User: The target is a mammalian glutathione transferase: MCLSFRIDMYTEGIIDLYELFMCVLVTPDKKDTRMALIKDRRQNYYFPVFEKVLKSHGQDYLAGNKLSRADIHLVELLYCVEEVDASLLAAFPLLQALKTKISNLPNVKTFL
The starting nanobody is: EVQLVESGGGLVQAGGSLRLSCVASGIVLKYALRAWYRQPPGNERDWVATIFYKNTDYADSVKGRFTVSRDNAKNTLYLQMNSLEPEDTATYYCWDHFFDIWGQGTLVTVSS

The two are predicted to dock like this:
């Protein structure tokens, strides 16, 4: 299975989660946003799957040792999740490590 | 729906300064990857600057003269342009990585 196909699959899963998350974000009160995120059980499928992908290959990024668009999309979402309630990420140390690594990228031009 | 609207363009003399703004409306992700591009008259669109989380990067031609920043509370991306040169004449666009959307552009004309 080629690398680009797996990257596309991850990206589509993240986009599905983004669409649900975006519906929640139309409410400006963070408390209401947090409650909607807790009620949406799709995050309970996607975050464990991404954590398992990272654990299974033991490398830095979703697709392995290469940074891809999927990693950026995931971390963009994780910033919002963390701002609403950082405890939602407590069970996912590899996602947190990914977020930290992506947050400190010195050369963001590579994805342009 | 997410929309980007640039403003702050205009006519300025060489050596002058302008600050461009890009206001995001709709639901936007805090700390998302955003960029400024420019299209000189009769030329292709060129990358200018990128911001992701708290990291910034710049095209060599604008380093030291341009500064990209954002105000997450106002959903606004800025481009501070100092020491403007006639070669900086272009329509400036902002871009959001997450939704892959562009603003309509704002024209900057730098006269000698």
């Amino acid at each position: 299975m080629c690398l680009s196909f797996r990257i596309d699959m991850y990206t589509e899963g993240i986009i599905d989660l983004y669409e649900l998350f975006m519906c929640v974000l139309v409410t400006p009160d963070k408390k209401d946003t947090r409650m909607a995120l807790i009620k949406d059980r799709r995050q309970n499928y996607y975050f464990p799957v991404f954590e398992k992908v990272l654990k299974s290959h033991g490398q830095d990024y979703l697709a392995g040792n290469k940074l891809s668009r999927a990693d950026i999309h995931l971390v963009e979402l994780l910033y919002c999740v963390e701002e609403v309630d950082a405890s939602l990420l407590a069970a996912f140390p590899l996602l947190q490590a990914l977020k930290t690594k992506i947050s400190n990228l010195p050369n963001v031009k590579t994805f342009l | 729906e997410v929309q980007l609207v640039e403003s702050g363009g205009g006519l300025v003399q060489a050596g002058g300064s302008l600050r461009l703004s890009c206001v995001a409306s709709g639901i936007v992700l805090k700390y998302a990857l955003r960029a400024w591009y420019r299209q000189p008259p009769g030329n292709e669109r060129d990358w200018v600057a990128t911001i992701f989380y708290k990291n910034t990067d710049y095209a060599d031609s604008v380093k030291g003269r341009f500064t990209v920043s954002r105000d997450n509370a106002k959903n606004t991306l800025y481009l501070q342009m100092n020491s403007l040169e006639p070669e900086d004449t272009a329509t400036y666009y902002c871009w959001d990585h997450f939704f892959d959307i562009w603003g309509q552009g704002t024209l900057v004309t730098v006269s000698s």
Where do they meet?

Advisor: On a mostly helical surface. Binder L29, A32, L33, H97 and F98 surround target E76, Y31, F52 and Y53 lie against target Y79, and binder K30 forms a salt bridge with target E83. Numbering is sequential along each chain, not an antibody scheme. Every structure and outcome here is predicted, and none is measured.

User: Is the V28→T + A32→S mutant an improvement or a regression?

Advisor: A large predicted regression, with no reliable pose. Binder V28 has no steady contact in the parent, while A32 rests on target E76. Both replacements add a hydroxyl, but the contacts don't reveal why that costs so much.

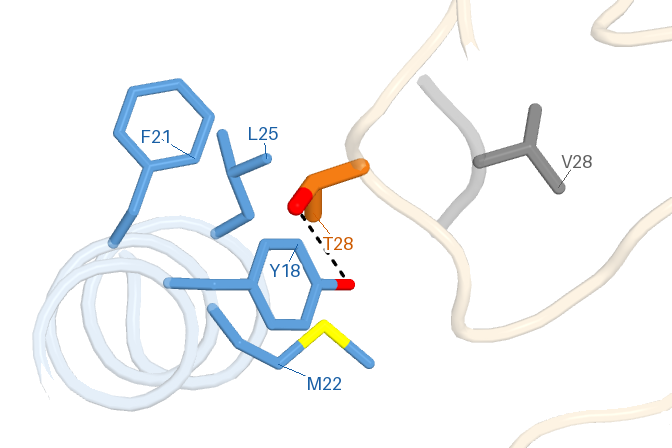
V28→T near target Y18, F21, M22 and L25, with the old side chain gray, the new one orange and target residues blue. Here and below, any dashes link polar atoms that lie close in one sampled model; the text counts only contacts that most of the models share.

User: Does L33→P + H97→R hold the target more tightly?

Advisor: Seemingly not; its modelled grip loosens. Binder L33's backbone and H97's side chain both hydrogen-bond to target E76, and both bonds disappear. Proline has no backbone NH to donate, and arginine bonds instead to target H73 and the F111 backbone. The pose shifts, pulling binder K30 off target E83.

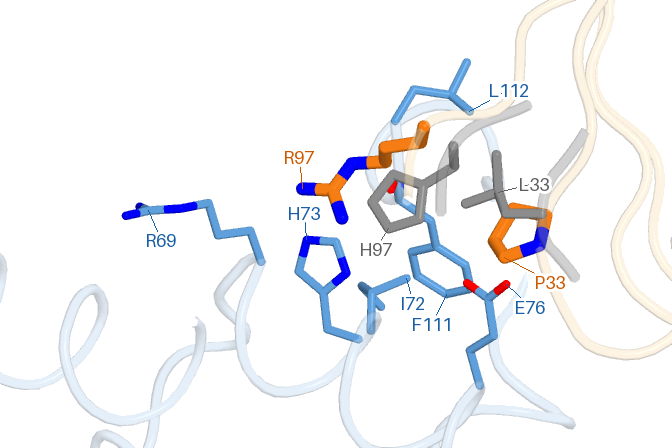
L33→P + H97→R near target I72, H73, E76, F111 and L112.

User: Would the binder bind better or worse after Y31→F + F52→P?

Advisor: Far worse, by prediction, and no convincing pose emerges. Both original rings touch target Y79, and binder F52 also covers target I72, I102 and V108. Trading that broad hydrophobic face for a backbone-constraining proline seems the likelier harm, though neither replacement is isolated.

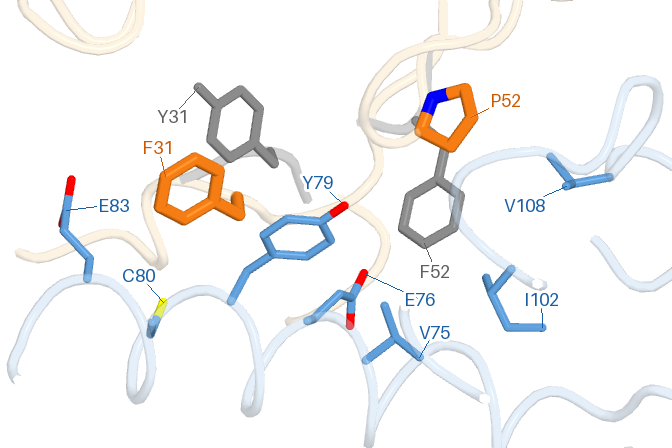
Y31→F + F52→P near target Y79, I102 and V108.

User: Hypothetically, would F99→Q make it worse or better?

Advisor: Worse, in the model. Binder F99 has no steady contact, whereas glutamine reaches target Y18 and M22, and binder A32 leaves target E76. These contacts don't clearly explain the drop; perhaps the phenylalanine helps shape CDR3.

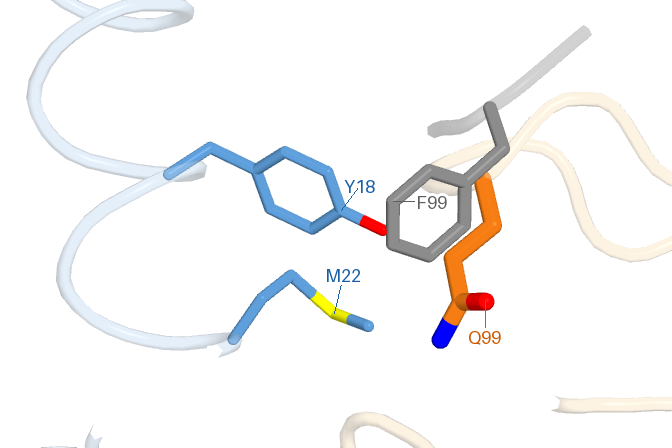
F99→Q beside target Y18 and M22.

User: Does H97→L + F98→L lose affinity?

Advisor: Yes, predicted affinity falls sharply, and the pose becomes uncertain. In the parent, binder H97 sits against target I72 and H73 and bonds to E76, while F98 touches target Y18 and E76. Leucine's side chain cannot supply that hydrogen bond, which may be part of the loss.

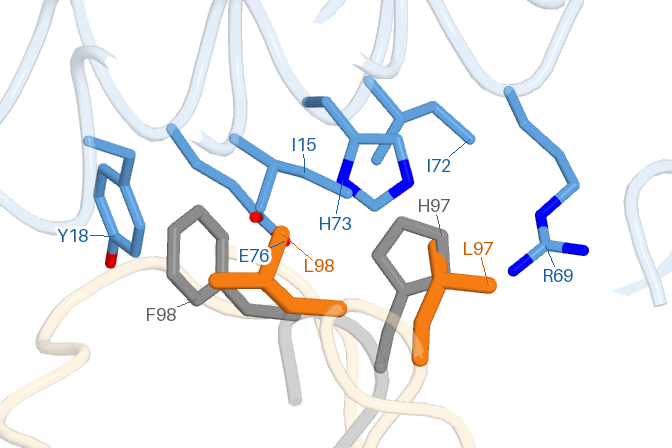
H97→L + F98→L near target Y18, I72, H73 and E76.

User: True or false: F52→S + N55→A would outperform the parent.

Advisor: False; it is expected to underperform badly, without a dependable pose. Serine gives up binder F52's hydrophobic coverage, and alanine cannot reproduce N55's hydrogen bonds to the target backbone at S103 and L105. Either loss could unmoor CDR2.

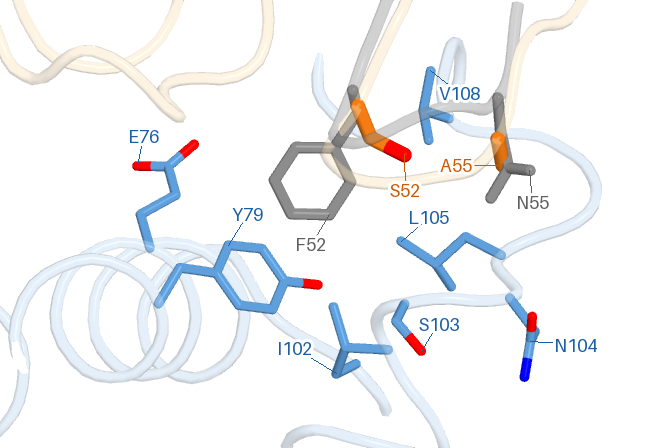
F52→S + N55→A near target Y79, I102, S103, L105 and V108.

User: Is L33→I + F98→L a step forward or back?

Advisor: A predicted step back. Isoleucine keeps the backbone bond to target E76 and the contact with L112, and leucine still meets target Y18 and E76, adding H73. Yet the pose shifts, with binder L29 and A32 leaving E76. The altered side-chain shapes may seat the loops less well.

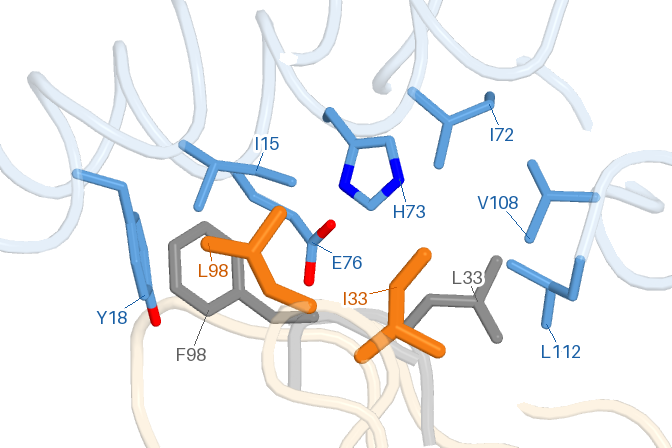
L33→I + F98→L near target Y18, H73, E76 and L112.

User: Does A32→S + F98→G tighten the grip?

Advisor: Seemingly yes, in the model, so this mutant becomes the parent. Binder S32 only grazes target Y18 and E76, while G98 replaces the ring's packing with a backbone hydrogen bond to E76. Binder V28 and Y31 gain contacts on the target helix bearing M22 and L25, although L29 and K30 lose contacts. Removing the ring may let the loops resettle, but the credit belongs to the pair. A32→S is evidently tolerable here, which casts suspicion on V28→T in the first mutant.

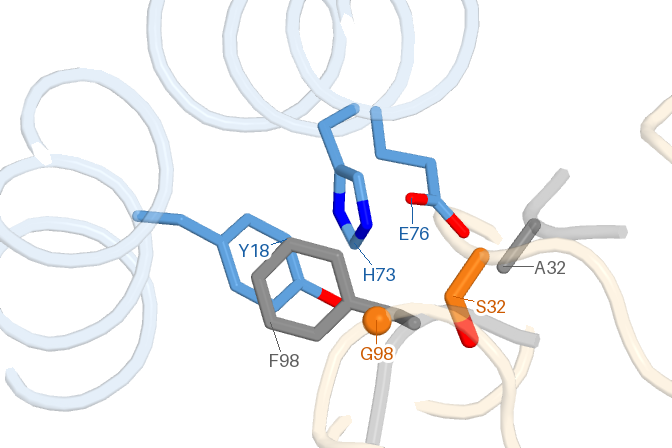
A32→S + F98→G near target Y18, H73 and E76.

User: Would binding be better or worse after L33→Y + Y53→H?

Advisor: Better, by prediction, and both replacements carry forward. Binder Y33 retains leucine's backbone bond to target E76 and its contacts with V108 and L112, and now also lies against I72 and E76. H53 touches target Y79 just as tyrosine does. The larger ring at 33 plausibly fills the site better, though it isn't tested alone.

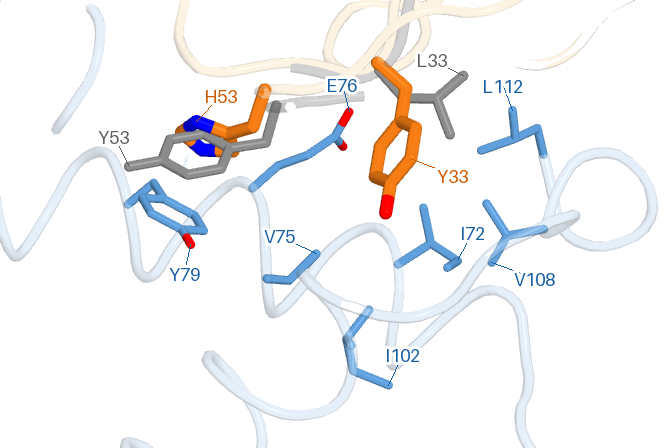
L33→Y + Y53→H near target I72, E76, Y79, V108 and L112.

User: Would F52→I help or hurt?

Advisor: It is predicted to hurt. Binder F52 now rests on target V75 and Y79, whereas isoleucine makes no lasting contact. Hydrophobicity alone seems insufficient without the ring's reach, which also fits the mutants carrying proline or serine here.

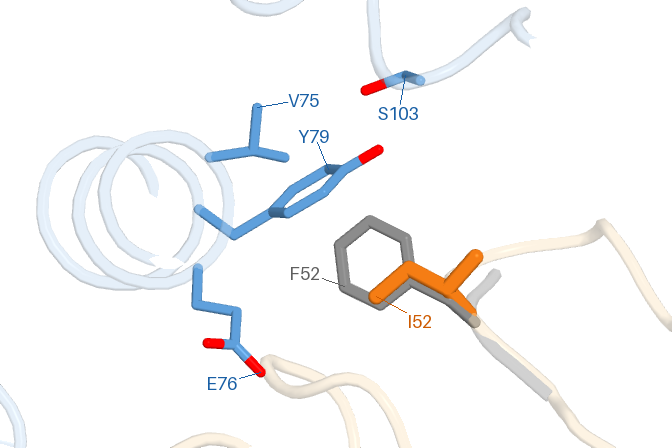
F52→I near target V75, Y79 and S103.

User: Is affinity lost with H53→I + H97→Q?

Advisor: Yes, computed affinity drops. Binder I53 still touches target Y79. Q97 keeps the hydrogen bond to target E76 and the contacts with I72 and H73, but lacks histidine's packing against E76 and L112. Binder Y31 also loses target L25 and C80, and new bonds elsewhere don't compensate. Histidine's shape may matter alongside its hydrogen bond, though I53 could share the blame.

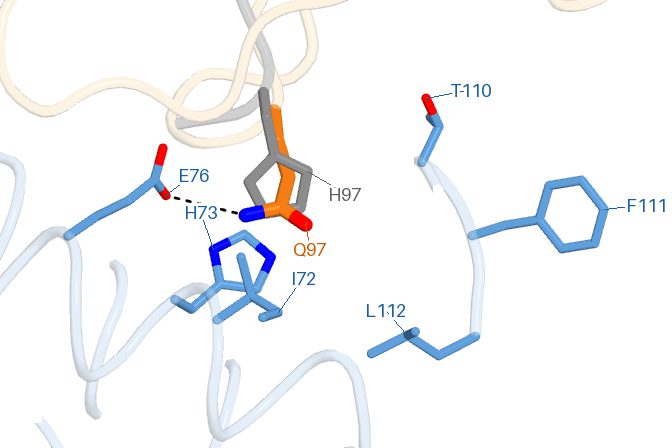
H97→Q near target I72, H73, E76 and L112.

User: True or false: Y31→V would beat the parent.

Advisor: True, according to the prediction, and it becomes the new parent. Binder Y31 spans target M22, L25, Y79, C80 and E83, hydrogen-bonding to E83. Valine touches a smaller patch, Y18, Y79 and C80, but binder K30 regains its salt bridge with target E83 and V28 returns to L25. A compact side chain apparently leaves its neighbors room to engage.

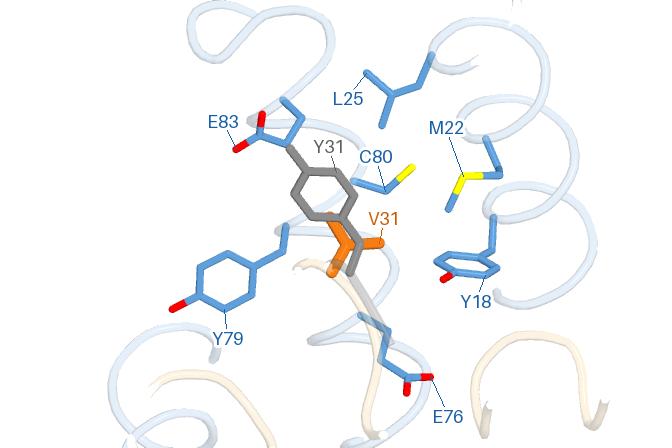
Y31→V near target Y18, M22, L25, Y79, C80 and E83.

User: Is V28→I + Y33→K an improvement or a regression?

Advisor: A severe predicted regression, leaving no trustworthy pose. Binder V28 fits against target M22 and L25, where isoleucine adds bulk. Lysine at 33 could in principle pair with target E76, but it puts a charge where tyrosine covers hydrophobic I72, V108 and L112. That seems the likelier problem.

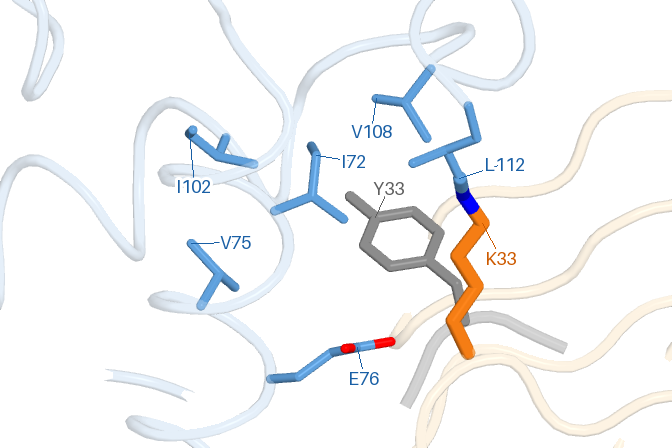
Y33→K near target I72, E76, V108 and L112.

User: Does S32→Y + F99→L hold on more tightly?

Advisor: Seemingly not; the modelled grip weakens greatly, and no clear pose results. Binder S32 sits against target E76, where tyrosine may be too large. F99 by now covers target Y18, E19 and M22, which leucine may do less well.

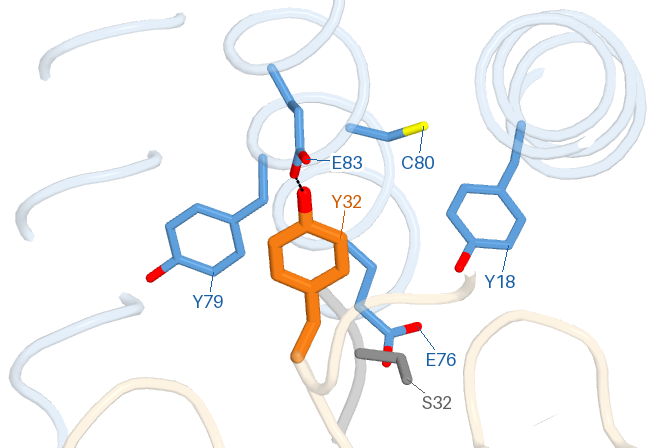
S32→Y near target Y18, E76, Y79 and C80.

User: Better or worse after H97→A + F99→L?

Advisor: Much worse, the prediction says. Binder A97 loses the bond to target E76 and merely brushes R69, I72 and V108. L99 leaves target Y18, E19 and M22 and only skims H73. The pose shifts, with binder Y33 bonding to the target backbone at L105 and V108 but no longer packing against I72 or E76. CDR3 appears to lose its anchorage.

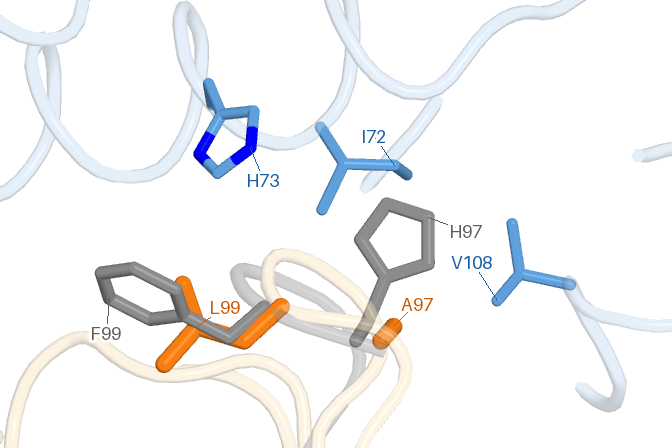
H97→A + F99→L near target I72, H73 and V108, with the old binder laid onto the new pose.

User: Would S32→G make it a worse binder or a better one?

Advisor: Neither; predicted binding is about the same, so the parent keeps serine. Glycine only lightly touches target E76, binder V31 loses target Y18, and binder D96 comes near the like-charged E76. The serine hydroxyl appears dispensable.

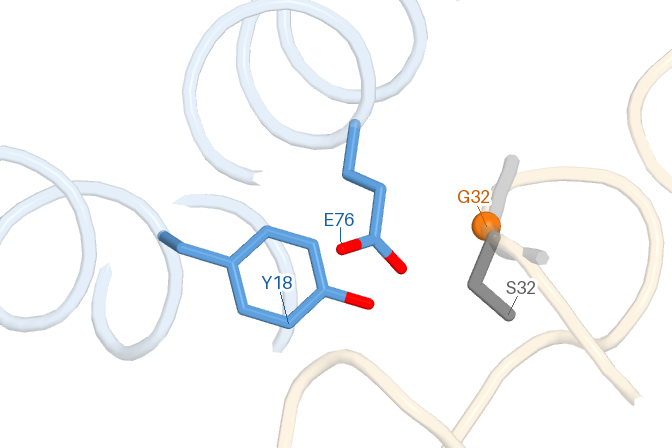
S32→G near target Y18 and E76.

User: Which design is best overall?

Advisor: The one carrying Y31→V + A32→S + L33→Y + Y53→H + F98→G. It is predicted to bind far better than the start, with a confidently modelled interface.

Its sequence is: EVQLVESGGGLVQAGGSLRLSCVASGIVLKVSYRAWYRQPPGNERDWVATIFHKNTDYADSVKGRFTVSRDNAKNTLYLQMNSLEPEDTATYYCWDHGFDIWGQGTLVTVSS

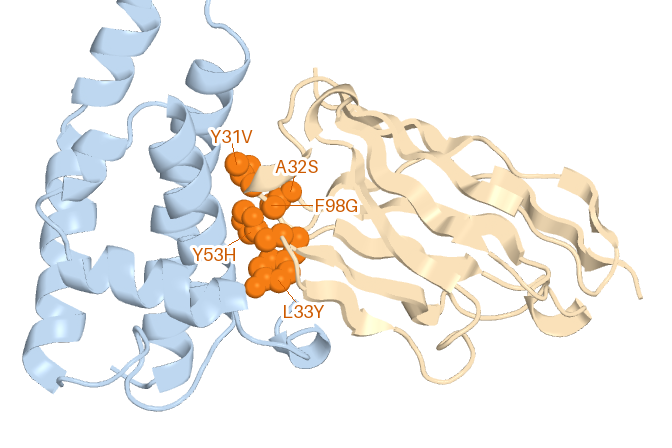
The whole final complex, with the target pale blue, the binder pale orange and the side chains that differ from the start as orange spheres.

User: What does this target want from a binder?

Advisor: The predictions favor hydrogen bonds to target E76 with hydrophobic packing around them. The binder supplies these through the backbone of Y33, whose ring covers target I72, V108 and L112, and through H97, for which every mutant with a substitute fares worse.

They also favor phenylalanine at binder 52 against target V75 and Y79, and at 99 against Y18, E19 and M22. Small residues suit binder 31, 32 and 98, with V28 on target M22 and L25 and K30 paired with E83. Binder H53 on target Y79 and N55 on the S103 backbone complete CDR2's hold.

Avoid isoleucine at binder 52 and glutamine at 99, each unfavorable alone. Proline or lysine at 33, bulk at 32 and changes at 28 also look risky, though that evidence comes from paired replacements.